Interviewer: Which surface of the target does the binder cover?

Designer: The target is a nuclear transport factor 2 family protein from Alphaproteobacteria, and the starting nanobody covers a mostly hydrophobic patch, edged by an arginine, where a helix meets strands and loops. All structures and outcomes here are computed rather than measured.

Interviewer: These are the sequences, numbered sequentially along each chain.

Target: MPSPSVLAAFVDLVHAGQFVEAYECFYAPSATVRENLEPPRVGLETLIAHERGVLARFKAVRGRAEAVLAAHDQVAINWVFEFDMGAGIVMTLEEMALQTWSGEKIVAERFYYDPAQMRPRGLEA

Starting nanobody: QVQLQESGGGLVQAGDSLRLSCAASGRSISNFRMGWFRQAPGKEREFVAASGGGTYYADSVKGRFTISRNNAKNTVYLQMNSLKPEDTAVYYCVADTSEDGYYGLLESDFDYWGQGTQVTVSS

This is the structural model for those sequences.
């Protein structure tokens, strides 16, 4: 189980928008990240490259933990992310992360969310 | 290089509908983000709608305007329903041809601009 201070430091990096640093500081080199039913991304370099690609698509990305629950070696986080596109348009993604920690490093993470959130209102017929 | 030519503007009454067309030439628009901006007299250009990697609308037009495209005709459309006097503006077709997957919707994020078509909505 990560210590409360390690977990707080991780969440603080995400709140500060330092997503790549959060990967560098808190994910194991062999860590995996899976979204819903998609195949997992494997390895820290792959995770960081994917994150840099996501961050490059938007003017800004902001994240906030609405709830953090920890028991044994698992942490569950209710995240709210906002993807700023400019022109007063923000896409919001609400999701749950389930993380497995080994000591002070994340070794596996899975995100659960309704994919309909990724489709803007007013979608073409 | 791509060239964009708008058509379909005109004078209409409040509550009317109007459909703008944007014919593109020079390159296929299949992989481009395409969109519409407008500029009312004495105002700055403002975002209206975009298509490509998702579909987005300014709050002021959401539910009334629909962007669509026909890639085979290399053409983008803006269907404008329930028009209001505040929709009076020059409407510009825009393209982002970077293909870098960027989703920004500011004026500076679109590298090609049409000449514009006037839409006037009288009360």
């Amino acid at each position: 189980m990560p210590s409360p201070s390690v977990l707080a430091a991780f969440v603080d990096l995400v709140h500060a928008g330092q997503f790549v640093e959060a990967y560098e500081c808190f994910y194991a080199p062999s860590a995996t990240v899976r979204e819903n039913l998609e195949p997992p991304r494997v390895g820290l370099e792959t995770l960081i490259a994917h994150e840099r690609g996501v961050l490059a698509r938007f003017k800004a990305v902001r994240g906030r933990a609405e709830a953090v629950l920890a028991a044994h070696d698992q942490v569950a986080i209710n995240w709210v992310f906002e993807f700023d596109m400019g022109a007063g348009i923000v896409m919001t993604l609400e999701e749950m992360a389930l993380q497995t920690w080994s000591g002070e490093k994340i070794v596996a993470e899975r995100f659960y969310y309704d994919p309909a959130q990724m489709r803007p209102r007013g979608l073409e017929a | 290089q791509v060239q964009l030519q708008e058509s379909g503007g005109g004078l209409v009454q409040a509550g009317d509908s109007l459909r703008l067309s944007c014919a593109a030439s020079g390159r296929s628009i299949s992989n481009f983000r395409m969109g519409w901006f407008r500029q009312a007299p004495g105002k700055e250009r403002e975002f209206v709608a975009a298509s490509g990697g998702g579909t987005y609308y300014a709050d002021s037009v959401k539910g009334r305007f629909t962007i669509s495209r026909n890639n085979a005709k290399n053409t983008v459309y803006l269907q404008m329903n329930s028009l209001k006097p505040e929709d009076t503006a020059v409407y510009y077709c825009v393209a982002d041809t970077s293909e870098d997957g960027y989703y920004g919707l500011l004026e500076s994020d679109f590298d090609y601009w049409g000449q514009g078509t006037q839409v006037t909505v009288s009360s």

Where do they meet?

Designer: In the binder's CDR3, Tyr102 rests on target Arg57 and Phe58, while Tyr103 and Leu105 cover target Met85. CDR2's Tyr56 lies against target Met85 and Ile89, and framework Phe47 against target Ala87.

Interviewer: Would Gly54Arg + Gly101Asp make the binder better?

Designer: Probably, yes, by a large margin, so this variant becomes the baseline. Neither glycine has a steady contact. Arg54 in CDR2 now lies against target Arg119 despite their like charges, while Asp101 in CDR3 grazes target Met118. These contacts hardly explain the gain, which may come from an accompanying shift in pose.

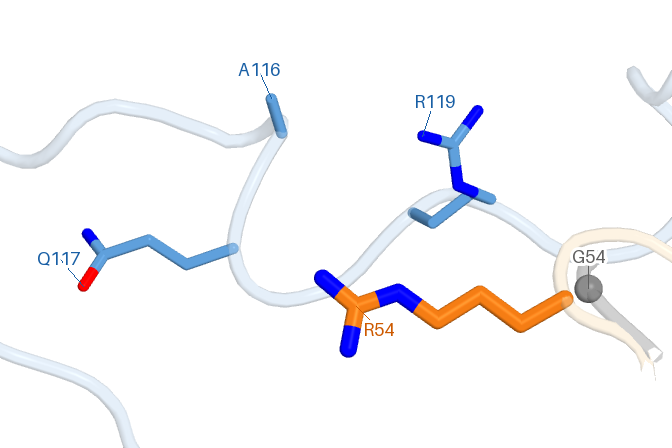
Gly54Arg, with the old binder overlaid on the new pose, shows the old residue in gray, the new in orange, and target Ala116, Gln117 and Arg119 in blue. Dashes in these pictures mark polar contacts in a single prediction; only those that persist from model to model count as bonds in the text.

Interviewer: Does Arg33Leu + Ser98Asn + Tyr103Phe give the target a stronger partner than that baseline?

Designer: No, a far weaker one is predicted, with no reliable pose. In the baseline, Ser98 hydrogen-bonds to target Arg57 and Arg121, and Tyr103 to the backbone of target Arg119, through a hydroxyl phenylalanine lacks. Disturbing these bonds may outweigh removing CDR1's Arg33 charge from beside target Arg57.

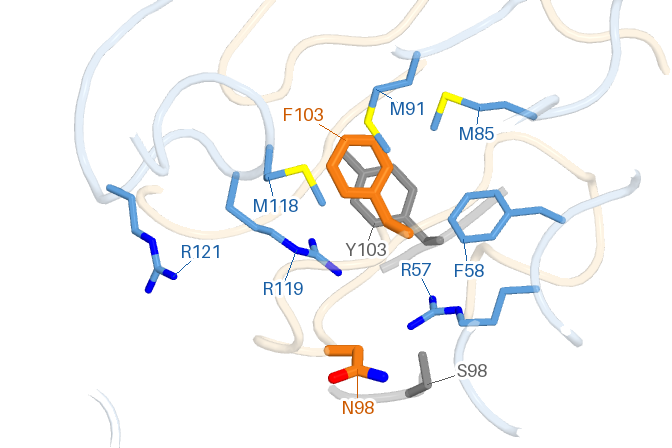
Tyr103Phe + Ser98Asn is shown with target Arg57, Arg119 and Arg121.

Interviewer: True or false: Gly52Ile + Asp109Asn changes binding very little.

Designer: False; predicted binding deteriorates sharply. CDR2's Gly52 has a backbone hydrogen bond to target Glu124, whereas Ile52 finds no lasting partner. In CDR3, neutral Asn109 trades a salt bridge with target Arg57 for a bond to its backbone. Binder Tyr102 also loses its hydrogen bond to target Glu35.

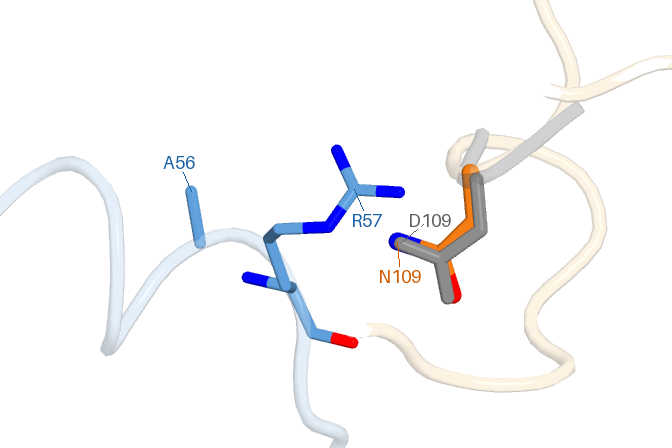
Asp109Asn is shown with target Ala56 and Arg57.

Interviewer: Imagine the baseline with only Ser98Asn + Asp109Asn. How would its affinity compare?

Designer: Lower affinity is predicted. Asn98 drops serine's bonds to target Arg57 and Arg121, and binder positions 100 and 109 both lose salt bridges to that Arg57. Binder Tyr103 gains contact with it, but Tyr102 again lets go of target Glu35. Poorer charge pairing is a plausible cause.

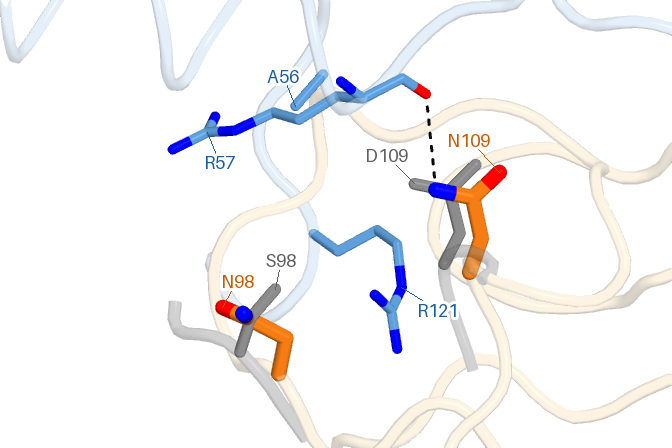
Ser98Asn + Asp109Asn appears with target Ala56, Arg57 and Arg121.

Interviewer: Would Tyr57His + Asp96Gly + Tyr102Arg improve the binder?

Designer: Probably not; it looks far worse, and its placement is uncertain. The binder's Tyr57 only brushes target Ile89, but CDR3's Asp96 pairs with target Arg57 and Arg121, and Tyr102 nestles against target Val54, Phe58 and Met118. Removing an acid and putting a positive charge among hydrophobic residues could both hurt.

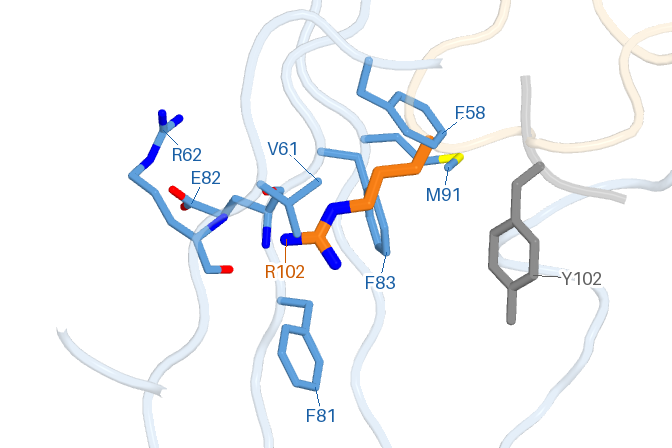
Tyr102Arg is overlaid on the baseline pose, with target Phe58, Phe83 and Met91.

Interviewer: Does Tyr56Lys + Tyr102His + Asp109Trp make a stronger partner?

Designer: No, a much weaker one in the prediction, without a dependable pose. Both tyrosines cover hydrophobic target surface, which probably suits lysine and histidine less well, and tryptophan cannot reproduce Asp109's salt bridge to target Arg57.

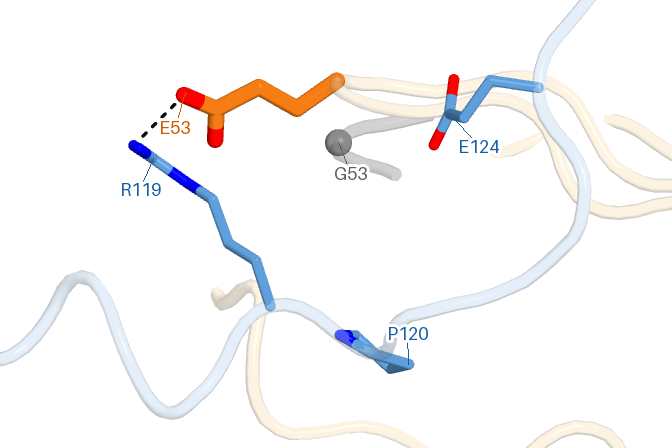
Gly53Glu is shown with target Arg119, Pro120 and Glu124.

Interviewer: Before going further, there is a variant that precedes that one. Against the same baseline, true or false: Gly53Glu + Tyr57Met + Thr97Asp changes binding very little.

Designer: False; modelled binding falls steeply. CDR2's Gly53 has a backbone hydrogen bond to target Glu124, while Glu53 merely skims target Arg119, perhaps because the two acids repel. Binder positions 57 and 97 lose faint contacts with target Ile89 and Arg121, and Ser98 loses its bond to target Arg57.

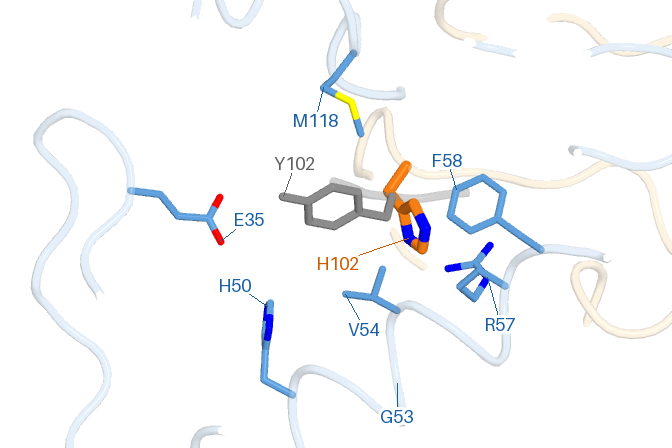
Tyr102His is overlaid on the baseline pose, with target Glu35, Val54, Phe58 and Met118.

Interviewer: How would affinity compare with Tyr56Lys + Gly104Tyr?

Designer: It is expected to be far lower, and no clear pose emerges. CDR3's Gly104 bonds backbone to backbone with target Arg57, an approach that a large ring may obstruct. Lys56 also replaces the aromatic surface lying on target Met85 and Ile89.

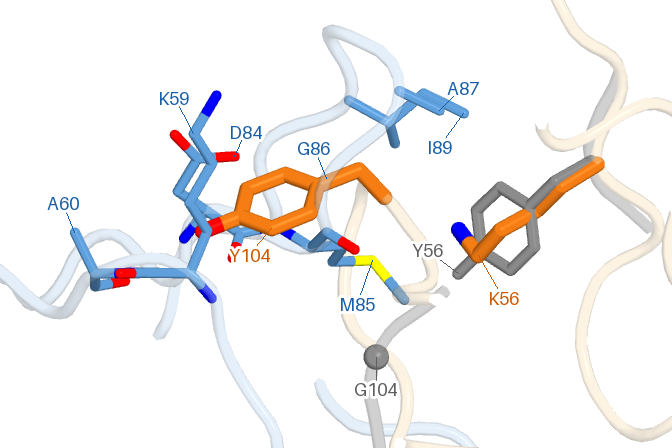
Tyr56Lys + Gly104Tyr is overlaid on the baseline pose, with target Lys59, Met85 and Ile89.

Interviewer: Would Asp96Met + Leu105Gln + Leu106Ser make it better?

Designer: Probably not; it looks much worse and cannot be placed reliably. In the baseline's CDR3, Leu105 covers target Met85 and Ile89, and Leu106 covers target Phe58. Polar replacements likely suit that greasy surface poorly, while methionine cannot keep Asp96's salt bridges.

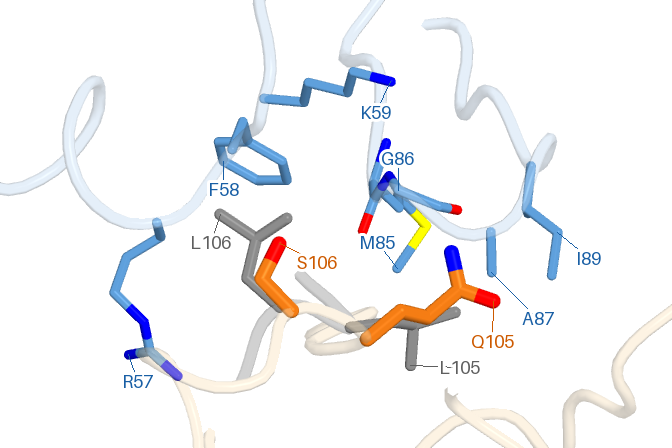
Leu105Gln + Leu106Ser is overlaid on the baseline pose, with target Phe58, Met85 and Ile89.

Interviewer: Does the target get a stronger partner from Arg54Tyr + Asp96Trp + Leu105Ile?

Designer: No, a far weaker one is computed, with the pose unresolved. Tryptophan puts neutral bulk where Asp96 pairs with two target arginines. Arg54's contact with target Arg119 may also suffer, and isoleucine's branching could disturb position 105's backbone bond to target Met85.

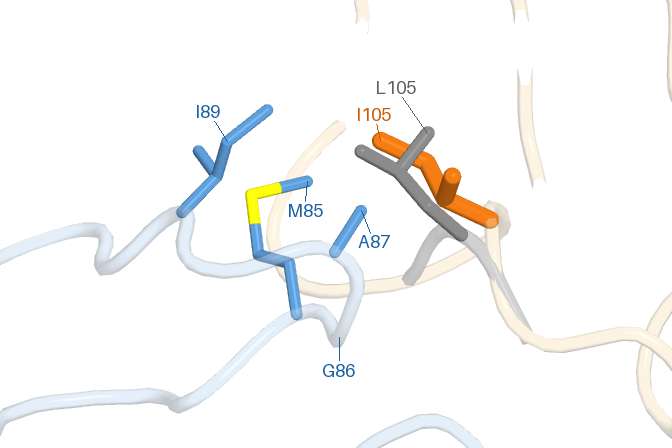
Leu105Ile is overlaid on the baseline pose, with target Met85 and Ile89.

Interviewer: True or false: Asp96Tyr + Glu99Tyr leaves binding about the same.

Designer: False; predicted binding drops greatly, leaving no trustworthy pose. Two CDR3 acids disappear from beside target Arg121. Asp96 forms salt bridges while Glu99 makes only glancing contact, so Asp96 may matter more, though this pair cannot establish that.

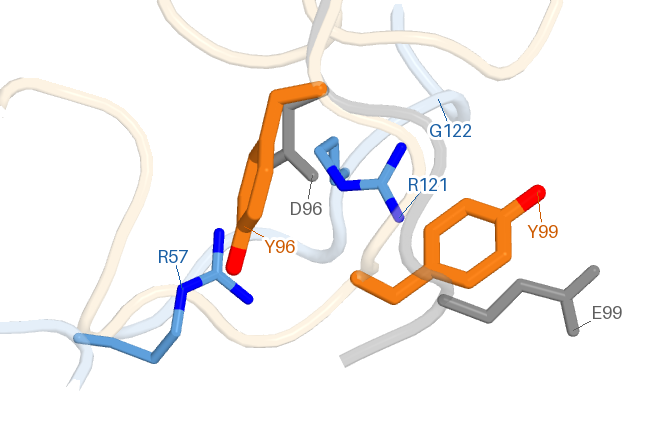
Asp96Tyr + Glu99Tyr is overlaid on the baseline pose, with target Arg57 and Arg121.

Interviewer: Imagine Ser51Asn + Ser98Asp + Tyr102Asn. What happens to affinity?

Designer: It is predicted to be much lower, with no settled placement. All three original residues make hydrogen bonds: CDR2's Ser51 to target Glu124, Ser98 to target Arg57 and Arg121, and Tyr102 to target Glu35. An extra acid near the arginines apparently cannot offset altering these and removing Tyr102's ring.

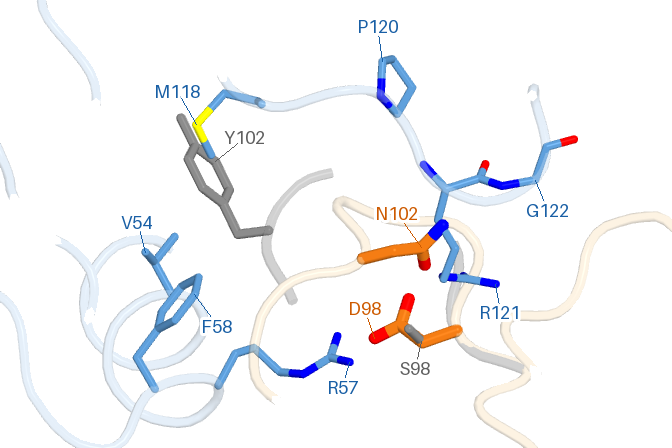
Ser98Asp + Tyr102Asn is overlaid on the baseline pose, with target Arg57, Phe58 and Arg121.

Interviewer: Would Tyr103Phe + Gly104Glu make a better binder?

Designer: Probably not; it looks far worse, and the pose is doubtful. Phenylalanine cannot make Tyr103's hydrogen bond to the backbone of target Arg119. Glutamate might complement target Arg57, but it may also crowd the backbone bond that Gly104 makes there.

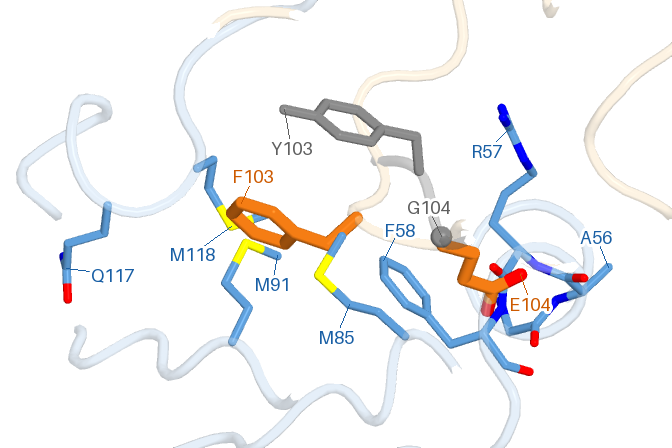
Tyr103Phe + Gly104Glu is overlaid on the baseline pose, with target Arg57, Met85 and Met118.

Interviewer: Does Arg33Asp + Thr55Asn + Gly104Ser yield a stronger partner?

Designer: No, a much weaker one is expected, without a convincing pose. Reversing Arg33's charge near target Arg57 sounds helpful, and CDR2's Thr55 scarcely reaches target Glu124. That casts suspicion on replacing Gly104, although its effect is not isolated.

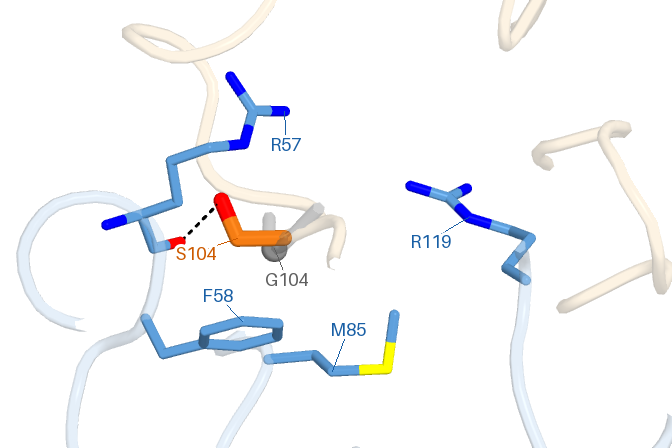
Gly104Ser appears with target Arg57, Phe58 and Met85.

Interviewer: True or false: Leu105Gly + Leu106Met makes little difference.

Designer: False; computed binding worsens greatly, and no pose is well supported. Glycine removes the side chain covering target Met85 and Ile89 and may loosen the loop. Methionine stays hydrophobic but may fit target Phe58 differently from Leu106.

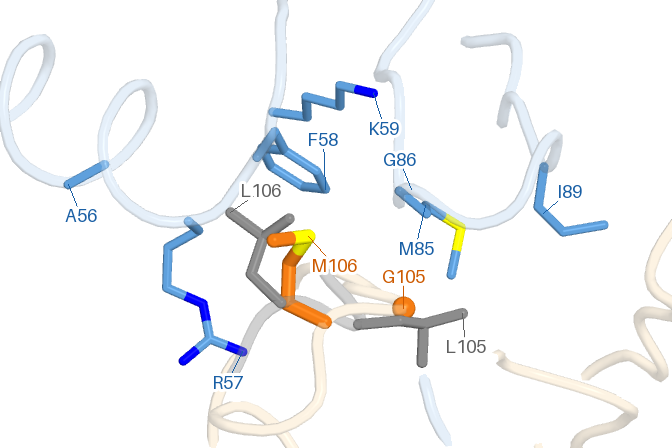
Leu105Gly + Leu106Met appears with target Phe58, Met85 and Ile89.

Interviewer: Picture the baseline with Arg33Leu + Gly52Leu + Asp101Leu. How would its affinity compare?

Designer: Higher affinity is predicted, and this becomes the baseline. Where Asp101 grazed target Met118, Leu101 settles against target Tyr113, Pro115 and Met118. Leu52 exchanges glycine's bond to target Glu124 for packing against target Arg119, and Leu33, without steady contact itself, removes a like charge near target Arg57.

Elsewhere, Arg54 gains contact with target Pro120, Tyr103 with target Met118, and Asp100 a backbone bond to target Arg119. Tyr102 loses its bond to target Glu35, and Leu105 its contact with target Ile89. Added hydrophobic burial and reduced repulsion plausibly outweigh those losses, but the three substitutions share the credit.

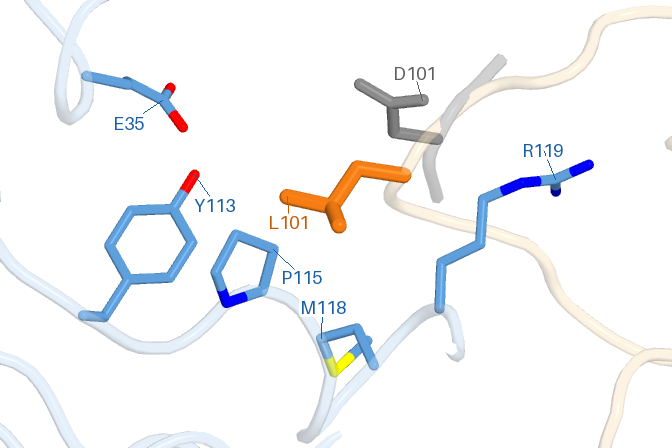
Asp101Leu is shown with target Tyr113, Pro115 and Met118.

Interviewer: Would Leu52Asp + Leu105Trp improve on this baseline?

Designer: Probably not; it looks much worse, with no assured placement. Aspartate could in principle pair with target Arg119, but gives up leucine's packing surface. Tryptophan may be too bulky where Leu105 lies against target Met85 and bonds to its backbone.

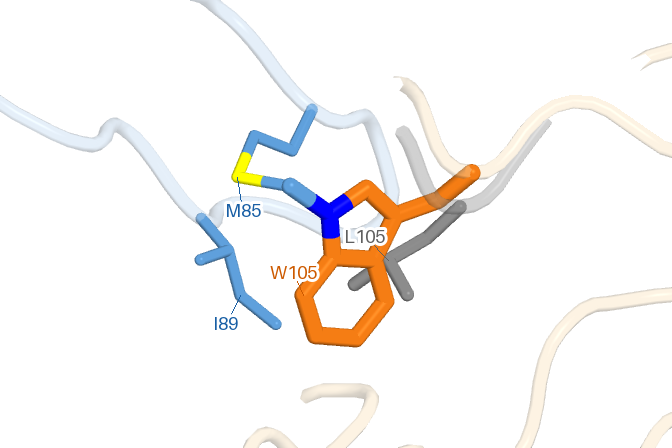
Leu105Trp is shown with target Met85 and Ile89.

Interviewer: Does Arg54Leu + Tyr103Phe + Leu105Lys give the target a stronger partner?

Designer: No, a far weaker one is predicted, and its pose is unclear. In this baseline, Arg54 hydrogen-bonds to the backbone of target Ala116, Gln117 and Met118, and Tyr103 to that of target Met118. Neither replacement side chain can do so, and Lys105 brings a charge to hydrophobic target Met85.

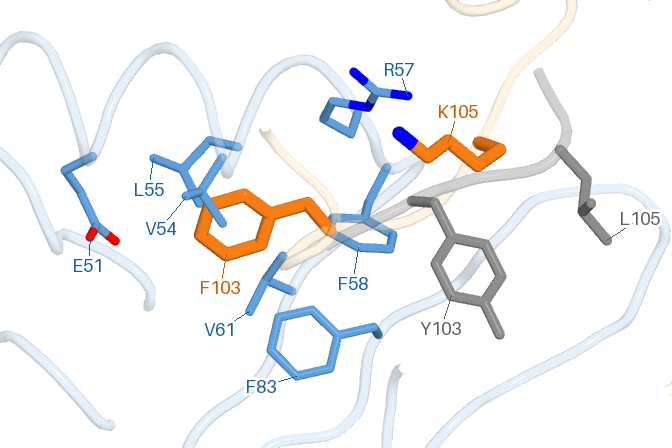
Tyr103Phe + Leu105Lys is overlaid on the baseline pose, with target Val54, Arg57 and Phe58.

Interviewer: Which design comes out best overall?

Designer: The one carrying Arg33Leu + Gly52Leu + Gly54Arg + Gly101Leu relative to the start. It is predicted to bind far better, with a confidently modelled interface.

Final nanobody: QVQLQESGGGLVQAGDSLRLSCAASGRSISNFLMGWFRQAPGKEREFVAASLGRTYYADSVKGRFTISRNNAKNTVYLQMNSLKPEDTAVYYCVADTSEDLYYGLLESDFDYWGQGTQVTVSS

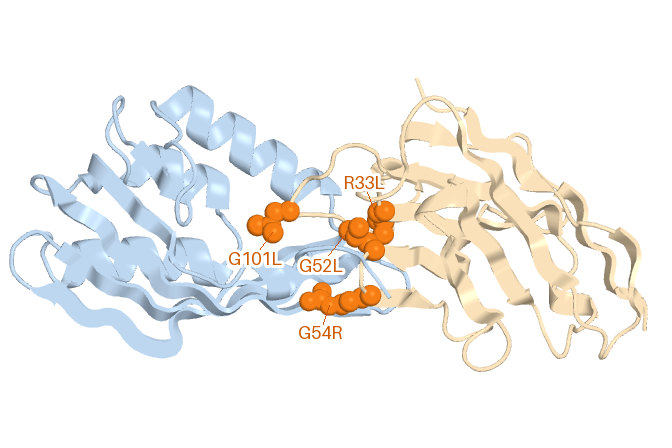
The final complex shows the target in pale blue, the binder in pale orange, and side chains that differ from the start as orange spheres.

Interviewer: What does this target want from a binder?

Designer: The predictions favor a hydrophobic CDR3 core: Leu101 against target Tyr113, Pro115 and Met118; Tyr102 among target Val54, Phe58, Phe83, Leu93 and Met118; Tyr103 and Leu105 on target Met85; and Leu106 on target Phe58. Binder Phe47, Leu52 and Tyr56 extend the packing. Around it, they favor acids at binder positions 96, 100 and 109 to pair with target Arg57, and hydrogen-bond donors, Arg54 and Tyr103's hydroxyl, for the target backbone from Ala116 to Met118.

They disfavor variants that remove the acids at binder positions 96 or 109, give Gly104 a side chain, or replace the core tyrosines or Leu105 and Leu106. Since every variant combines substitutions, each single-position preference remains an inference.